# Substitutions in an antibody Fv against GabR

The target is the bacterial HTH-type transcriptional regulatory protein GabR.

Target sequence: MFDIDLQSRTPIYEQLYRRVTELVVKRQLMPGDKLPSVRGLAKSLGVNPNTVSKAFQNLERDGVIYSLPGRGSFISEKKSDTIRENAMADFRKAATEAVLSGLEEDVIISAVKEIYKKGSGGSND

Starting Fv, numbered sequentially along each chain: VH: QITLKESGPTLVKPTQTLTLTCTFSGFSLATSVVRVSWIRQPPGKALEWLALIFSFDNVKNNPSLKSRLTVTKDTSKNQVVLTMTNMDPVDTATYYCARSESKGSLGYWGQGTLVTVSS VL: DIQMTQSPSSLSTSVGDRVTITCRASQGVSKYVAWYQQKPGKAPKLLIYEASNLVSGVASRFSGSGSGTDFTFTISSLQPEDVATYFCQQIYASVFTFGQGTKLEIK

A model of the two together, with the target as the first chain:
Amino acid sequence: MFDIDLQSRTPIYEQLYRRVTELVVKRQLMPGDKLPSVRGLAKSLGVNPNTVSKAFQNLERDGVIYSLPGRGSFISEKKSDTIRENAMADFRKAATEAVLSGLEEDVIISAVKEIYKKGSGGSND
Amino acid sequence: QITLKESGPTLVKPTQTLTLTCTFSGFSLATSVVRVSWIRQPPGKALEWLALIFSFDNVKNNPSLKSRLTVTKDTSKNQVVLTMTNMDPVDTATYYCARSESKGSLGYWGQGTLVTVSS
Amino acid sequence: DIQMTQSPSSLSTSVGDRVTITCRASQGVSKYVAWYQQKPGKAPKLLIYEASNLVSGVASRFSGSGSGTDFTFTISSLQPEDVATYFCQQIYASVFTFGQGTKLEIK
């Protein structure tokens, strides 16, 4: 379900957070969809349950998911537009840093085009 | 290239249970985060969404058919299976499986299989 | 369930004409409406996602608009190969629903 890079400098809980928000933006997770349990997902990924729990707490804090006692965690109907706005804000910040580091416009644009080409595979995703 | 193919019986008698299988190529059901739907279409009539399975932890059924429908997956065969109990002549339709594209709409469809329910 | 009411149920017009098909949802569905083309004996083909976005490879004469409850699908200049039945679908709620379809024919 999730591609986690255990060798990445990005903390695993942050990778999980970003993966869930990506799936929400792509409508692969829709409001009311149930996430795997913390223990189930931790076992599936081979990571500490506390790491998964931290990601879920952060997702709930930001309104991406909600929890129902005894029933689990679910994708929230609220703040789906906020997810896209936050993604754009993060992109602007990273792009600004790239410009300040001396990357040329055509290099940055080509990188964006390459990301689309790999991710979309045409109309196939 | 992503493809879907429905398979199963084309003729079923009233009260029997229908089992249809959707077989996927071009992606792995075990590793992909996609939504798979079953849809039917009576001859000359509108499409009717039956059920959805997502990552095998979530199944959503059309409430009007909920008690009759079971959807499961077999990742070893790259398949999703629909079971529909107590078939009736009104259930005669072409049955499709379909998979989500990257924005959640049904971008990939099987060719469909006509299931006739008659004595 | 969210009902999708599609209009008209059938339409006969000439090559080159502008075609307009509407869908009304029984409650708000934001932008989460898709449009499909279905030719006889074939599976539906996705043309438009999120109300207004054209799927890659689909001809530019097709377009969509709307948000909330009212949605419009347009063919700017009808071509012979566009003869088909067209369906809207909402994917906002957990039970997806389709419009009843619009059969498009050439005079």

Every structure and binding outcome here is computed rather than measured.

1. Heavy-chain Ser55Phe/Tyr108Val is predicted to impair binding. In the starting design, Ser55 in CDR-H2 grazes target Met1, and Tyr108 in CDR-H3 hydrogen-bonds to the backbone of target Asn124. The mutant cannot be placed reliably on the target, so either the added bulk or the missing hydroxyl could be responsible.

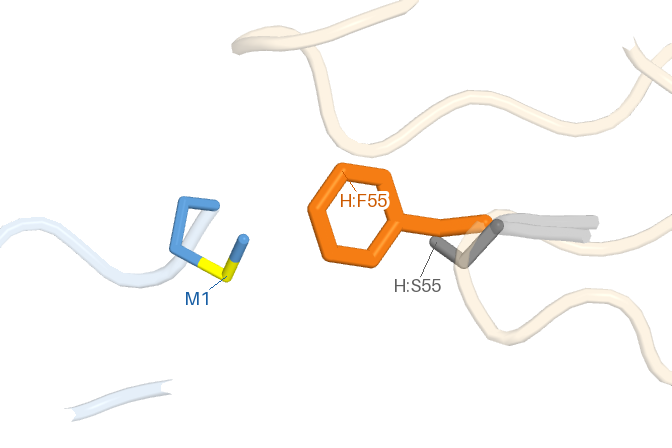
Heavy-chain Ser55Phe beside target Met1, with the old side chain gray, the new one orange and the target blue. Throughout, dashed lines are the polar contacts of just the one model drawn; only those that persist from model to model count as bonds in the text.

2. Heavy-chain Lys60Tyr/Ser102Tyr is computed to be favorable and becomes the running best. In CDR-H2, position 60 trades a salt bridge to target Asp33 for a hydrogen bond. In CDR-H3, position 102 lets go of target Asp125, Ser100 and Glu101 lose hydrogen bonds to target Gln28, and Lys103 settles against target Lys26. Neither tyrosine can be credited alone.

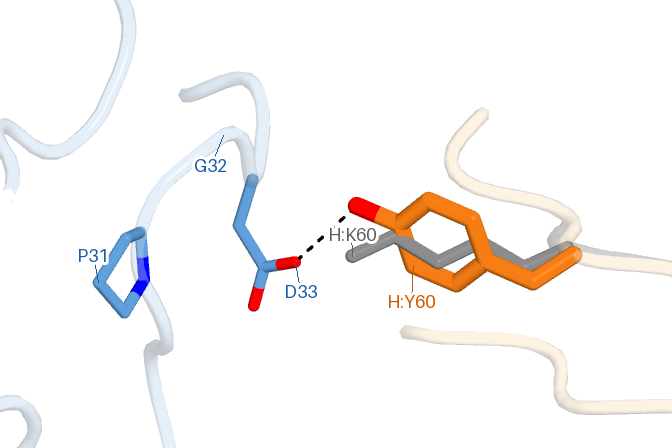
Heavy-chain Lys60Tyr with target Pro31, Gly32 and Asp33.

3. Heavy-chain Lys103Asp is predicted to be severely damaging. The lysine lies against target Val25 and Lys26, near the like charge of target Arg84. An acid might seem a better match, yet it yields no dependable pose. The short, charged aspartate may be hard to accommodate where lysine's long stem lay.

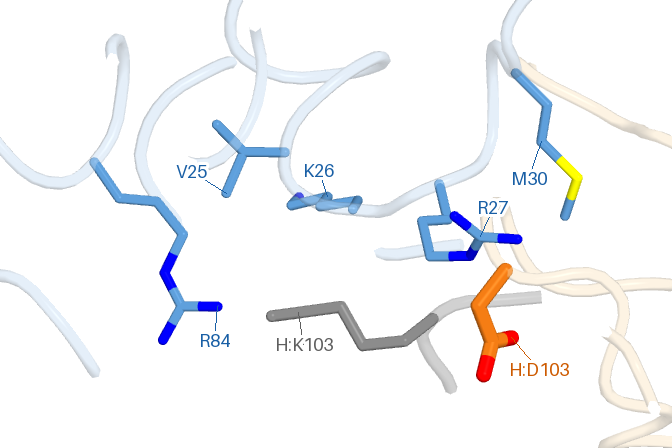
Heavy-chain Lys103Asp, overlaid on the earlier pose, with target Val25, Lys26, Arg27, Met30 and Arg84.

4. In CDR-H1, heavy-chain Thr31Trp/Arg35Asn is computed to be strongly unfavorable. Thr31 only brushes target Met1, but Arg35 forms a salt bridge with target Asp33, hydrogen-bonds to the target's Gln28 backbone and rests against its Gln28 and Met30. Asparagine lacks that reach and charge, which may explain why no convincing complex emerges, though the tryptophan could contribute.

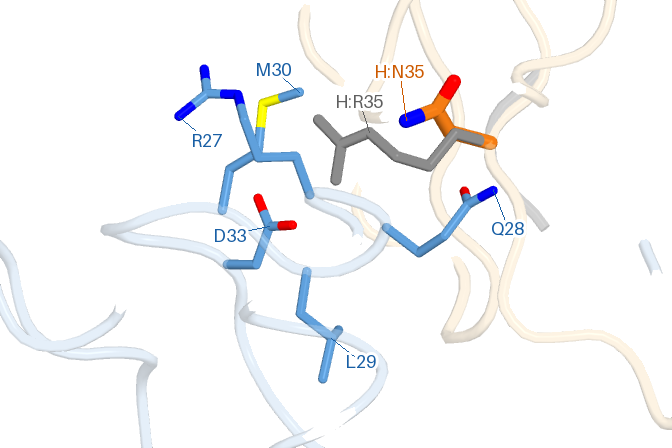
Heavy-chain Arg35Asn, overlaid on the earlier pose, with target Arg27, Gln28, Leu29, Met30 and Asp33.

5. Heavy-chain Thr31Ile/Tyr60Gly is predicted to impair binding sharply, and its placement is uncertain. Glycine cannot supply Tyr60's side-chain hydrogen bond to target Asp33. That seems a likelier cost than altering Thr31's marginal contact with target Met1, but the effects are not separated.

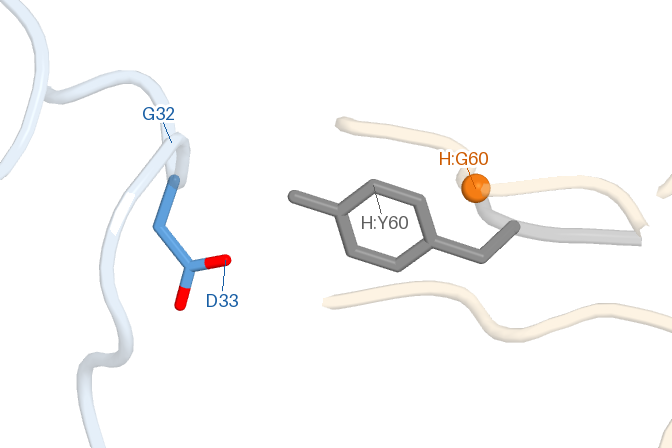
Heavy-chain Tyr60Gly with target Gly32 and Asp33.

6. Light-chain Tyr32Gln, in CDR-L1, is predicted to be tolerated but is not kept. Glutamine preserves the packing against target Arg27 and adds a hydrogen bond to it. Losses elsewhere may offset this: heavy-chain Arg35 no longer bonds to the backbone of target Gln28, and light-chain Phe96 leaves target Met30.

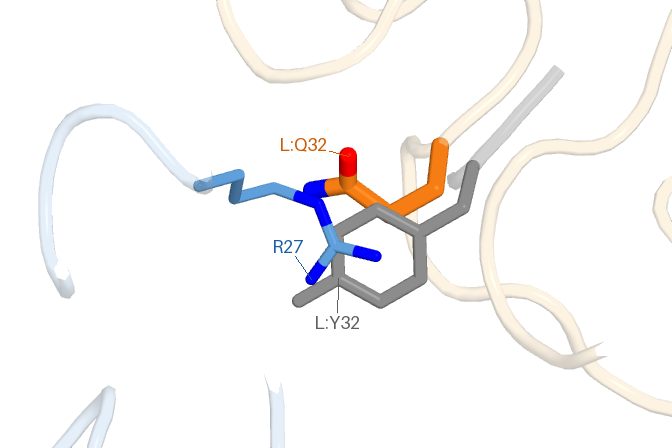
Light-chain Tyr32Gln with target Arg27.

7. Together, heavy-chain Lys103Gly and light-chain Ala93Thr are predicted to improve binding, and both carry forward. Glycine gives up packing against target Val25 and Lys26 but removes a positive charge near target Arg84. In CDR-L3, Thr93 lightly touches target Arg27 and Met30, Tyr92 gains a backbone hydrogen bond to that arginine, and Phe96 leaves the methionine. Either substitution could supply the benefit.

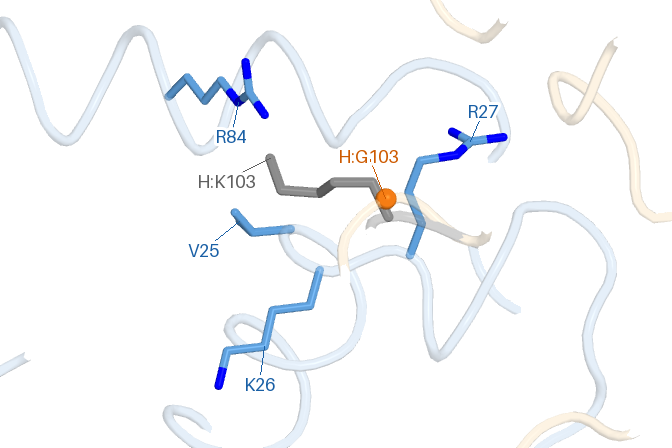
Heavy-chain Lys103Gly with target Val25, Lys26, Arg27 and Arg84.

8. Heavy-chain Phe54Thr, in CDR-H2, is predicted to be highly advantageous and becomes the running best. Phenylalanine presses against target Leu29 and Asp33, whereas threonine scarcely reaches the aspartate. Other heavy-chain residues gain contacts: Val33 with target Leu29, Asn58 with target Asp33, and Ser100 through a hydrogen bond to target Gln28. Removing the ring plausibly lets the surfaces fit more closely.

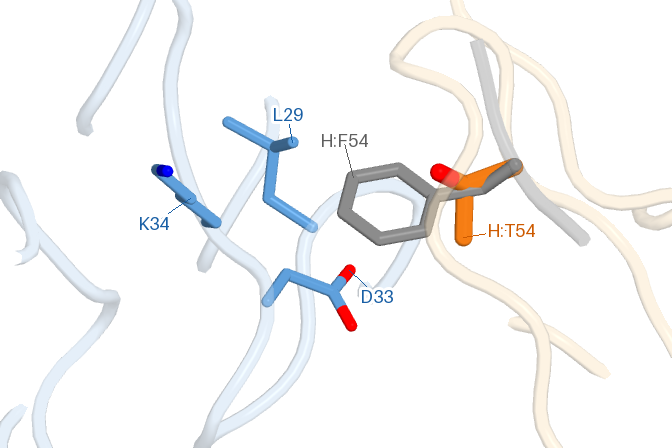
Heavy-chain Phe54Thr with target Leu29, Asp33 and Lys34.

9. Heavy-chain Gly103Lys with light-chain Ile91Pro is computed to be neutral, so the running best stands. Lysine again lies along target Val25 and Lys26, while heavy-chain Gly104 loses its backbone bond to the latter. In CDR-L3, proline keeps the backbone hydrogen bond to target Arg27, suggesting that this bond does not need isoleucine.

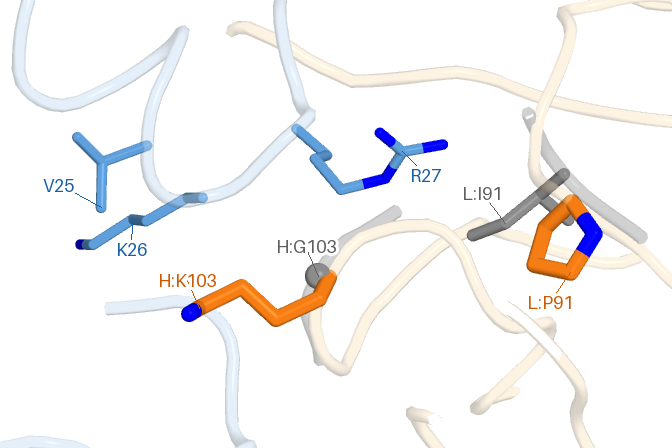
Heavy-chain Gly103Lys and light-chain Ile91Pro with target Val25, Lys26 and Arg27.

10. Heavy-chain Ser100Gly leaves predicted binding about the same and is not retained. The serine's hydrogen bond to target Gln28 gives way to a faint touch. That bond apparently adds little, perhaps because water can satisfy the same groups.

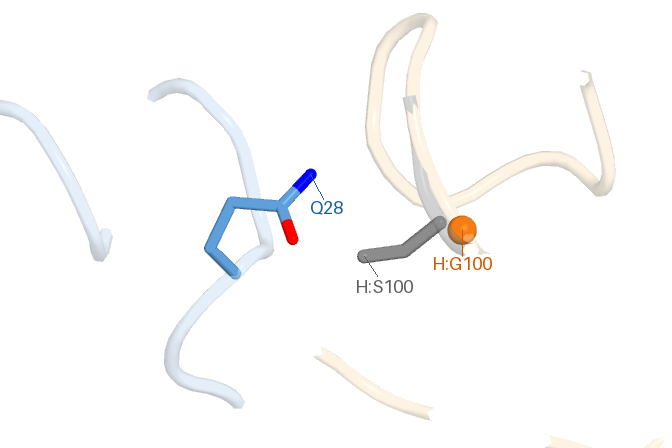
Heavy-chain Ser100Gly with target Gln28.

11. Pairing heavy-chain Tyr102Asn with light-chain Lys31Trp is predicted to be tolerated, without displacing the running best. Neither residue at position 102 holds a lasting target contact. In CDR-L1, tryptophan removes a like charge near target Arg84 but only skims it and target Asp81, so the large ring seems to find little to grip.

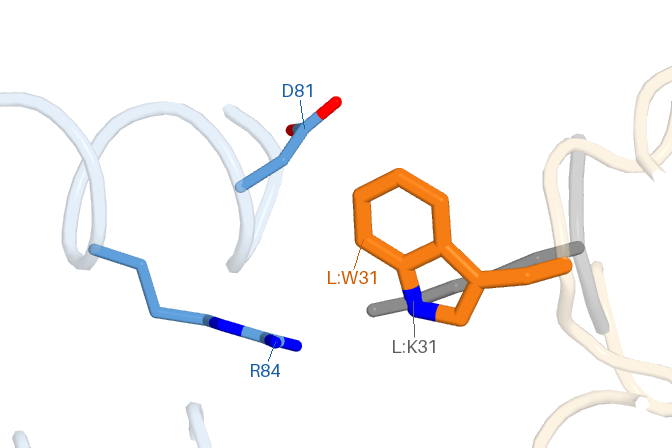
Light-chain Lys31Trp with target Asp81 and Arg84.

12. Heavy-chain Gly103Asp with light-chain Ser94His is computed to be very unfavorable. Asp103 makes backbone hydrogen bonds to target Lys26 and Arg27, and in CDR-L3, His94 stays as peripheral to target Met30 as serine was. Heavy-chain Val33, Ser100 and Gly104 lose contacts, but they also do so in neutral mutant 9, so those losses do not explain the drop. Mutant 3 casts suspicion on the aspartate.

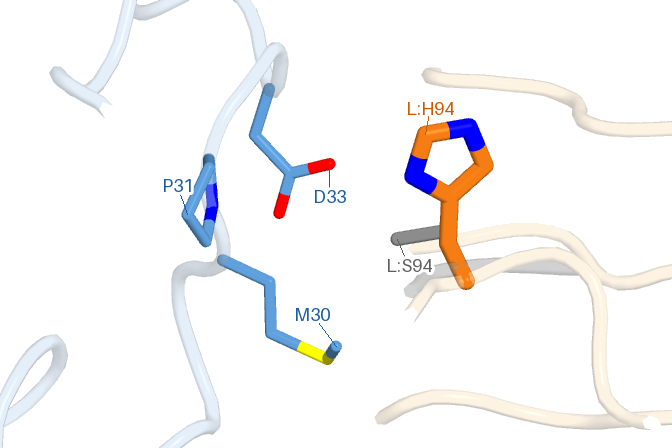
Light-chain Ser94His with target Met30, Pro31 and Asp33.

13. Heavy-chain Phe56Trp/Gly104Glu is predicted to impair binding. In CDR-H2, tryptophan retains contact with target Met1, Phe2, Leu29 and Pro36 but loses Leu35. In CDR-H3, glutamate exchanges a backbone bond to target Lys26 for a salt bridge to target Arg27 and packing against target Met30. Heavy-chain Val33 also leaves target Leu29, so a poorer fit may outweigh the new charge pair.

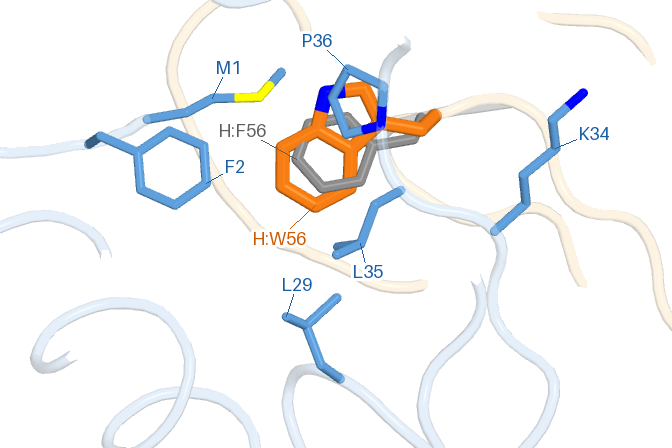
Heavy-chain Phe56Trp with target Met1, Phe2, Leu29, Lys34, Leu35 and Pro36.

14. For heavy-chain Arg35His/Phe56Ile, the computed result is strongly unfavorable. The pose shifts, and histidine rests against target Arg27 without arginine's salt bridge to target Asp33. Isoleucine reaches target Met1, Leu23 and Leu29 but misses Phe2, Leu35 and Pro36. Both the charge pair and the broad aromatic contact probably matter.

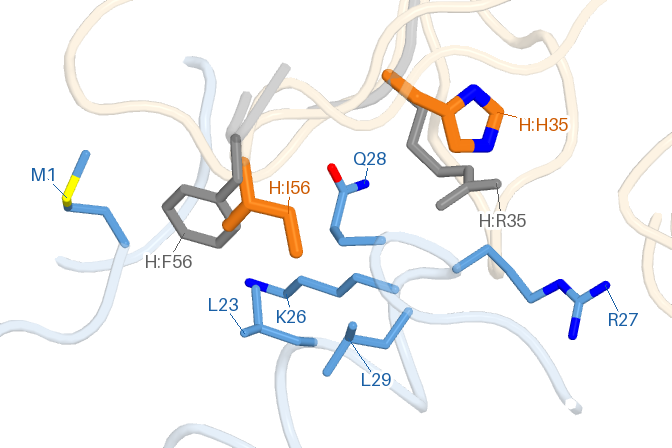
Heavy-chain Arg35His/Phe56Ile, with the earlier binder overlaid on the new pose, beside target Met1, Leu23, Lys26, Arg27, Gln28 and Leu29.

15. Heavy-chain Tyr108Thr with light-chain Ile91Leu is computed to make little difference and is not adopted. In this background, position 108 has no persistent target contact with either side chain. Leucine, like isoleucine and proline, maintains the backbone hydrogen bond to target Arg27.

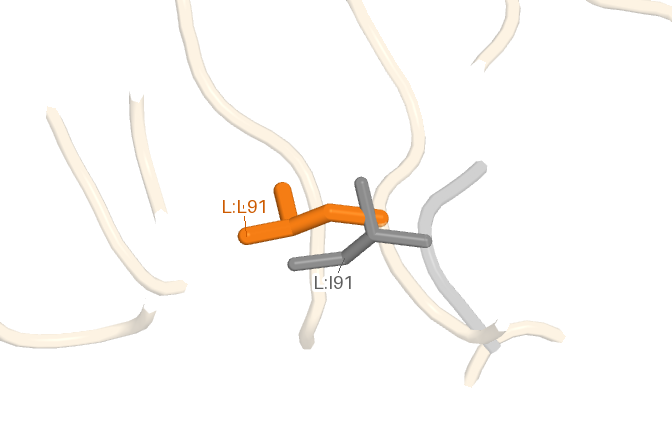
Light-chain Ile91Leu, with no target residue near enough to draw.

The overall best is mutant 8, which carries heavy-chain Phe54Thr/Lys60Tyr/Ser102Tyr/Lys103Gly and light-chain Ala93Thr. It is predicted to bind far better than the start, with a confidently modelled interface.

Final sequence: VH: QITLKESGPTLVKPTQTLTLTCTFSGFSLATSVVRVSWIRQPPGKALEWLALITSFDNVYNNPSLKSRLTVTKDTSKNQVVLTMTNMDPVDTATYYCARSEYGGSLGYWGQGTLVTVSS VL: DIQMTQSPSSLSTSVGDRVTITCRASQGVSKYVAWYQQKPGKAPKLLIYEASNLVSGVASRFSGSGSGTDFTFTISSLQPEDVATYFCQQIYTSVFTFGQGTKLEIK

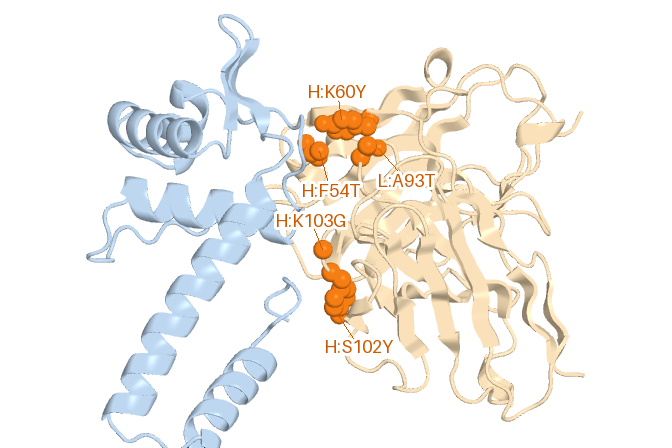
The final complex, with the target pale blue, the binder pale orange and side chains that differ from the start as orange spheres.

The predictions favor a heavy chain that fits closely around the target stretch from Leu23 to Pro36. On that chain, they favor phenylalanine at 56 to cover the hydrophobic patch of target Met1, Phe2, Leu29, Leu35 and Pro36, and a small residue such as threonine at 54, which seems to let Val33 reach target Leu29. Target Asp33 is best met by the long, positive heavy-chain Arg35 and a hydrogen-bond donor such as heavy-chain Tyr60, with heavy-chain Asn58 packed alongside.

On the light chain, Tyr32 and the backbone at 91 and 92 hold target Arg27, while Glu50 pairs with target Arg84. Light-chain positions 31, 32 and 91 and heavy-chain positions 100 and 102 appear to accept some variety. The predictions argue against aspartate at heavy-chain 103, despite the nearby positive charges. On the weaker evidence of paired substitutions, they also discourage shortening heavy-chain Arg35, removing the side chain of heavy-chain Tyr60, or replacing heavy-chain Phe56 or Gly104.